Researcher: A tryptophan sits among the oily helices of our target, a DUF1761 domain-containing protein from Rhodobacterales. The target sequence is: MRDPGSPAAGPRPDGRPAGPDRPGAFLNGGFAASFRQDRQEGTVLEYLNVIAAGVAAFAFGAVWYSAMSKPWMAASGVTEEQQKAGGPMPFVIGGVGMVLAAGMMRHIFGMTAIDSAVEGLTAGLGIGAFIVLPWVAMNYAFGQRKGLLTLIDGVNITVGSGLMGAVLMLF

The starting 72-residue minibinder is: LKDFLDDLADDDPELVIDVLKDAQKIFAKLIDLLIASGKDPEELKEFKKYFQIFSDIFIKSLSDYFENKKNQ

Modeller: That tryptophan is the target's Trp64. Every structure and binding effect we discuss is computed, not measured. Edited residues always belong to the binder, and the residues they touch belong to the target.

Researcher: Leu15Gly and Val19Phe change binder helix 2, where Leu15 rests on Pro71 and Val19 on Trp64, Met68 and Leu151. Is this candidate predicted to outperform the start?

Modeller: No, it falls far short, with no reliable pose. Glycine may loosen the helix, or phenylalanine may crowd its neighbors; the effects can't be separated.

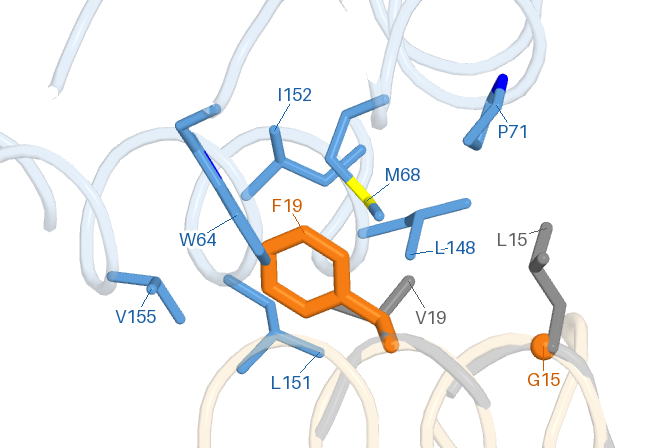
Val19Phe and Leu15Gly on the earlier pose near target Trp64, Met68 and Pro71, with old side chains gray, new ones orange and target residues blue. These views use one predicted model apiece and draw its polar contacts as dashes; the text counts only contacts that most of the models share.

Researcher: Next come Asp7His and Ala23Val. Asp7, in helix 1, hydrogen-bonds to Gly147's backbone; Ala23, in helix 2, meets Trp64 and Val155. Is binding gained or reduced?

Modeller: Greatly reduced in the prediction, and the binder's placement is uncertain. Valine may be too bulky there, though histidine could also disrupt the hydrogen bond.

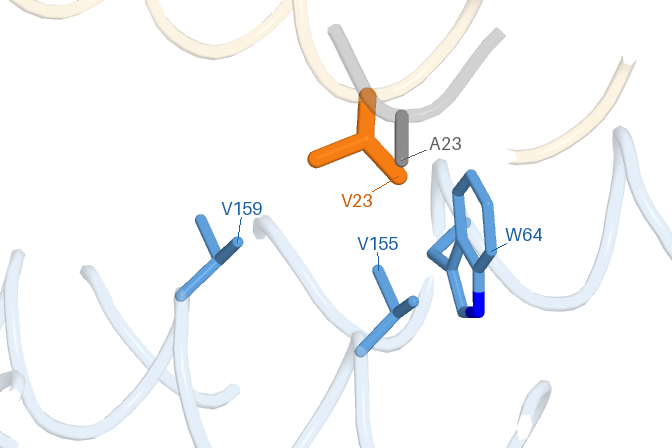
Ala23Val beside target Trp64, Val155 and Val159.

Researcher: Leu15 touches Pro71, and Leu44, in helix 3, touches Val118. Do Leu15Met and Leu44Phe weaken or strengthen binding?

Modeller: They strengthen predicted binding, giving a new running best. Met15 adds Leu148, while Phe44 adds Ala117 and Leu121. Covering more greasy surface plausibly helps, though neither edit earns the credit alone.

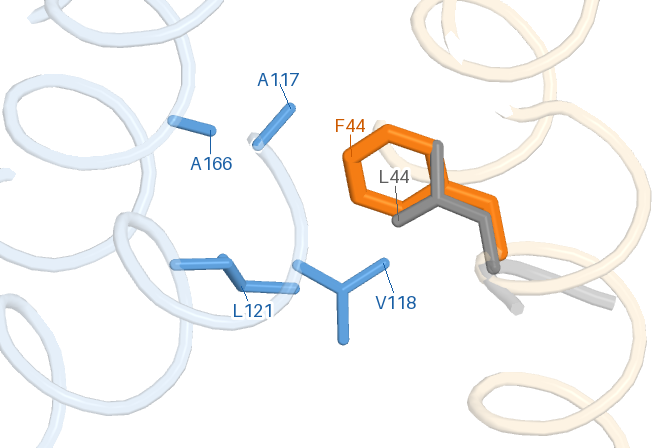
Leu44Phe beside target Ala117, Val118 and Leu121.

Researcher: Val19 now nestles among Trp64, Met68, Leu151 and Ile152, while Leu20 grazes Leu151. With Val19Leu and Leu20Phe, is the candidate stronger or weaker than the running best?

Modeller: Much weaker, as modelled, without a dependable pose. Leucine's different branching may fit poorly, or the ring at 20 may interfere.

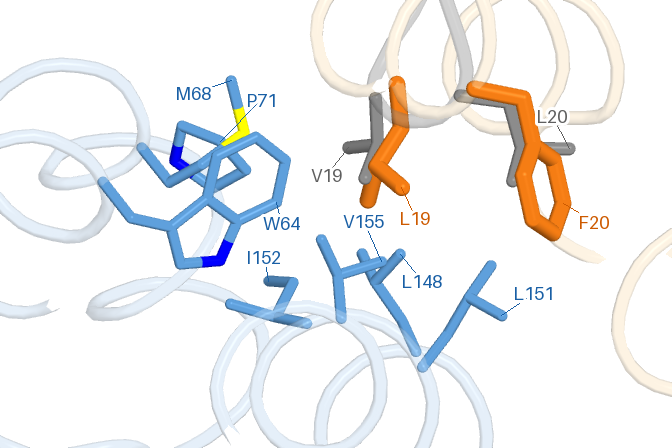
Val19Leu and Leu20Phe near target Trp64, Met68, Leu151 and Ile152.

Researcher: Ser37, in helix 2, just brushes Leu170. Does Ser37Glu outperform the running best?

Modeller: No, it is predicted to underperform. Glu37 finds no stable partner, and the binder's Lys39 loses its contact with Leu170. A charge probably suits this nonpolar edge poorly.

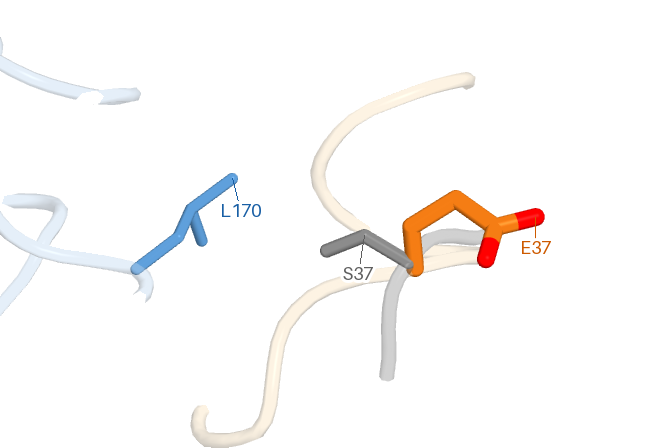
Ser37Glu near target Leu170.

Researcher: Asp11, in helix 1, hardly reaches Lys146 and Leu148, and Val16, in helix 2, leans on Leu151. Is binding gained or reduced with Asp11Glu and Val16Ala?

Modeller: Gained, by prediction, so both carry forward. Glu11 lies against Lys146 and hydrogen-bonds to the backbone of Gly147 and Leu148, while Ala16 only skims Leu148 and Leu151. Glutamate's reach may help, but so might the smaller alanine.

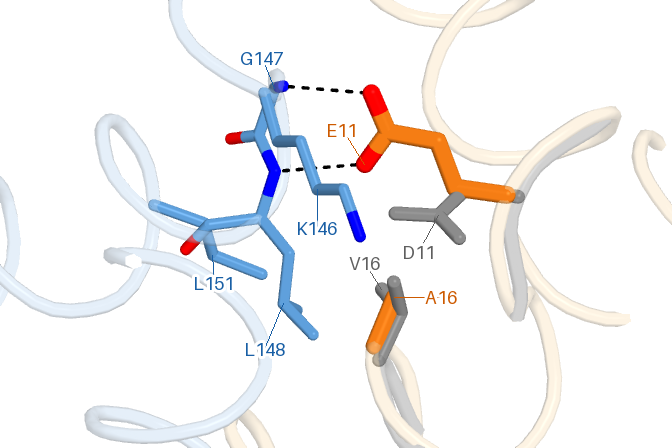
Asp11Glu and Val16Ala near target Lys146, Gly147, Leu148 and Leu151.

Researcher: Glu11Asp shortens that hydrogen-bonding side chain, and Asp22Val replaces a helix 2 residue resting on Met68. Do they weaken or strengthen binding?

Modeller: Neither; computed binding holds roughly steady, and the running best stays. Asp11 loses the hydrogen bonds, but Val22 touches both Trp64 and Met68, Asp7 regains its bond to Gly147, and the binder's Leu30 meets Phe60. Gains and losses may cancel.

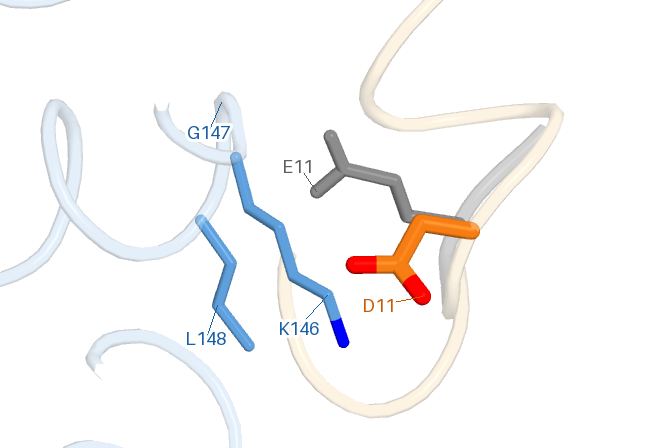
Glu11Asp beside target Lys146, Gly147 and Leu148.

Researcher: In the running best, Asp7 has no lasting target contact. Is the Asp7Gln candidate stronger or weaker?

Modeller: Stronger in the prediction, and it becomes the running best. Gln7 hydrogen-bonds to Arg145's backbone and lies against Gly147. Its longer, neutral side chain can donate hydrogen bonds as well as accept them, which likely suits this loop.

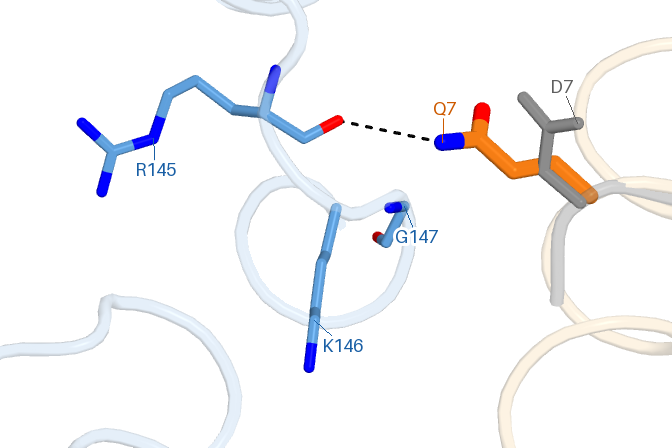
Asp7Gln beside target Arg145, Lys146 and Gly147.

Researcher: Leu30, in helix 2, contacts Leu163, and Phe44 covers Ala117, Val118 and Leu121. Do Leu30Trp and Phe44Val together outperform the running best?

Modeller: Yes, they are predicted to, and both are kept. Trp30 spans Ala59, Phe60 and Leu163, and the binder's Phe27 gains Leu163. Val44 retains only Val118, which the binder's Phe47 no longer touches. The broad indole may outweigh those losses, although it isn't tested alone.

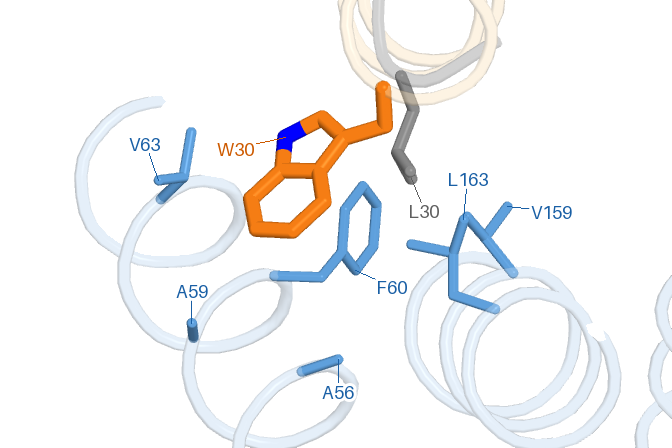
Leu30Trp among target Ala59, Phe60, Val63 and Leu163.

Researcher: Ala23 sits against Trp64 and Val155, while Glu43, in helix 3, lightly touches Ser116 and Val118. Is binding gained or reduced with Ala23Ile and Glu43Arg?

Modeller: Predicted binding drops sharply, and no trustworthy pose emerges. Both candidates enlarging Ala23 fare badly, suggesting a tight space, but each includes another edit, here a charge reversal.

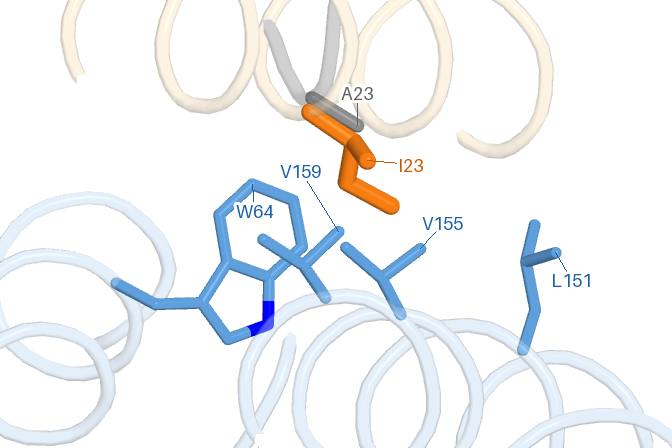
Ala23Ile on the earlier pose, near target Trp64, Val155 and Val159.

Researcher: Val19 still touches Trp64, Met68, Leu151 and Ile152. Does Val19Ile weaken or strengthen binding?

Modeller: Neither; modelled binding is about level, so valine stays. Ile19 keeps the same partners. Like valine, it branches next to the backbone, a shape that may fit better than leucine or phenylalanine, though those came with other edits.

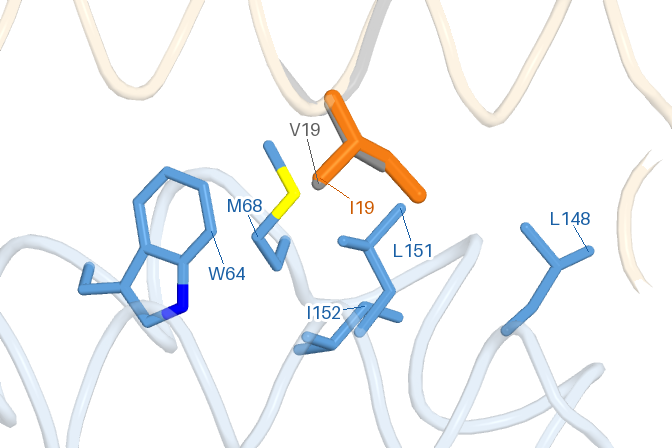
Val19Ile among target Trp64, Met68, Leu151 and Ile152.

Researcher: Glu11 touches Lys146 and bonds to the backbone of Gly147 and Leu148; Ile26, in helix 2, lies on Phe60 and Trp64. Is a candidate with Glu11Thr and Ile26Leu stronger or weaker?

Modeller: Far weaker, by prediction, with no credible placement. Threonine may fall short of the backbone, but aspartate lost those bonds without such a collapse, so the altered shape at 26 is also suspect.

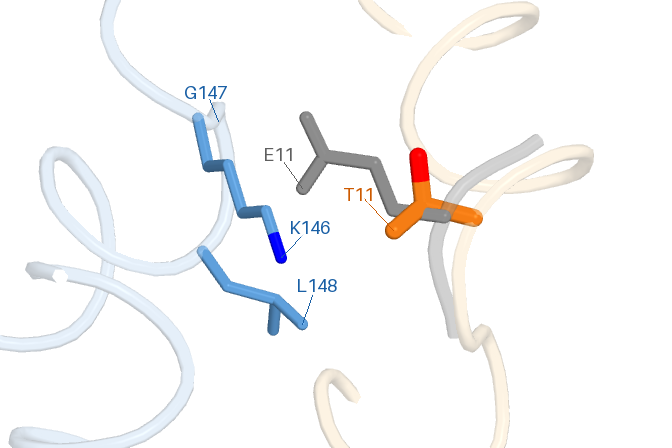
Glu11Thr on the earlier pose, near target Lys146, Gly147 and Leu148.

Researcher: Phe4, in helix 1, lies across Gly147, Thr150 and Leu151. Does Phe4Tyr outperform the running best?

Modeller: No, predicted performance is on par, and phenylalanine remains. Tyr4 rests on Gly147 and Thr150 and hydrogen-bonds to the backbone of Gly147 and Leu151. Those bonds may merely repay the cost of taking its hydroxyl out of water.

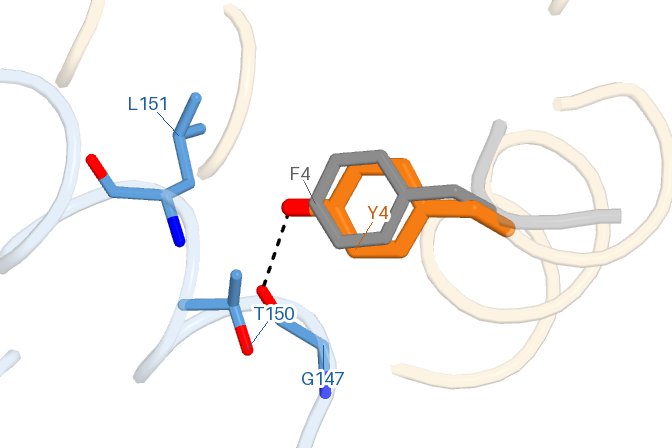
Phe4Tyr beside target Gly147, Thr150 and Leu151.

Researcher: Glu43 skims Ser116 and Val118, and Val44 touches Val118. Is binding gained or reduced with Glu43Gly and Val44Phe?

Modeller: Neither; the prediction is essentially unchanged, so neither is kept. Phe44 again covers Ala117, Val118 and Leu121, while Gly43 grazes Val118. Either the ring adds little, or glycine's cost to the helix offsets it.

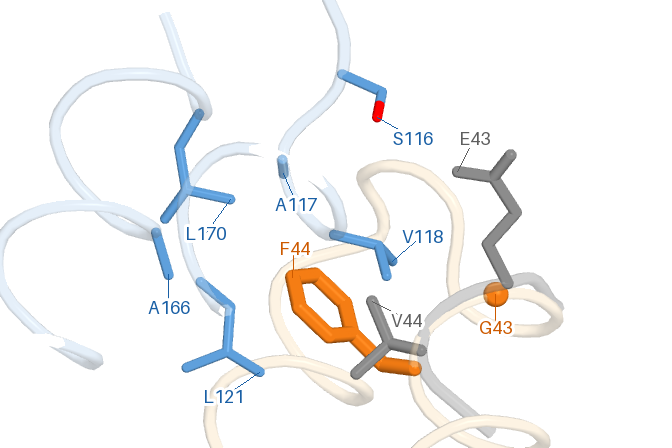
Val44Phe and Glu43Gly near target Ser116, Ala117, Val118 and Leu121.

Researcher: Ala16 brushes Leu148 and Leu151, and Leu34, further along helix 2, rests on Ala166. Do Ala16Gly and Leu34Phe weaken or strengthen binding?

Modeller: They weaken predicted binding severely, leaving the pose unresolved. Glycine could destabilize the helix, or phenylalanine could overfill the space by Ala166.

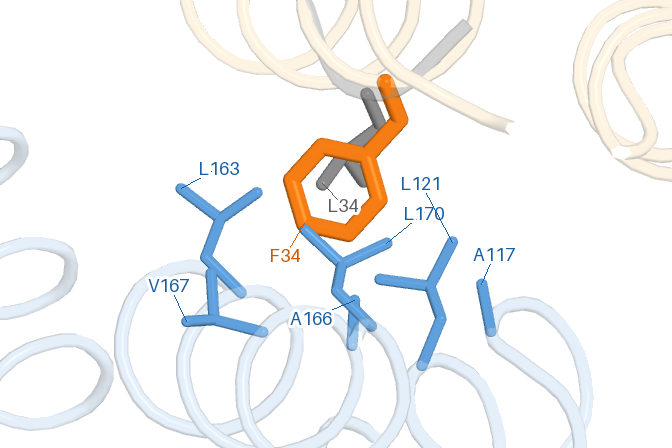
Leu34Phe on the earlier pose, near target Leu163, Ala166 and Leu170.

Researcher: Which design comes out best overall?

Modeller: The one combining Asp7Gln, Asp11Glu, Leu15Met, Val16Ala, Leu30Trp and Leu44Val. It has a confidently modelled interface and is predicted to bind far better than the start. Its sequence is: LKDFLDQLADEDPEMAIDVLKDAQKIFAKWIDLLIASGKDPEEVKEFKKYFQIFSDIFIKSLSDYFENKKNQ

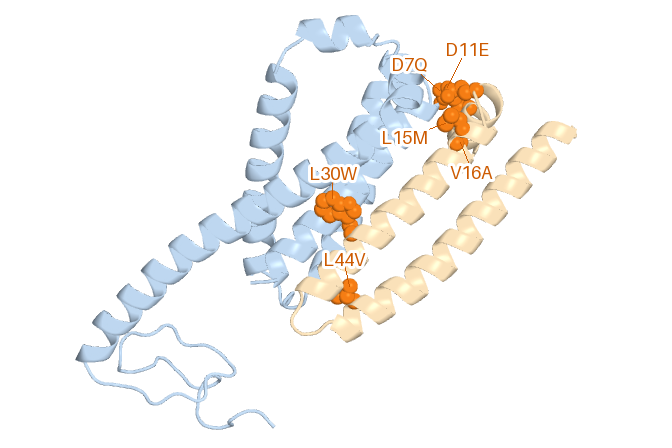
The final complex, with the target pale blue, the binder pale orange and side chains that differ from the start as orange spheres.

Researcher: What does this target want from a binder?

Modeller: The predictions favor a closely fitted nonpolar face on binder helix 2. Around the target's Trp64, that means valine or isoleucine at 19, a small alanine at 23 and isoleucine at 26. Met15 reaches the target's Pro71 and Leu148, the rings of Phe27 and Trp30 share its Leu163, and Leu34 meets its Ala166.

On helix 1, they favor an aromatic ring at 4, Leu8 against the target's Leu148, and long polar side chains that reach the backbone from Arg145 to Leu148: glutamine at 7 and, less certainly, glutamate at 11. Helix 3 offers Phe47 to the target's Leu121 and Leu125, while position 44 appears to accept nonpolar side chains of different sizes.

They disfavor glutamate at 37. More tentatively, since these edits came in pairs, they argue against glycine at 15 or 16, extra bulk at 20, 23 or 34, leucine or phenylalanine at 19, and leucine at 26.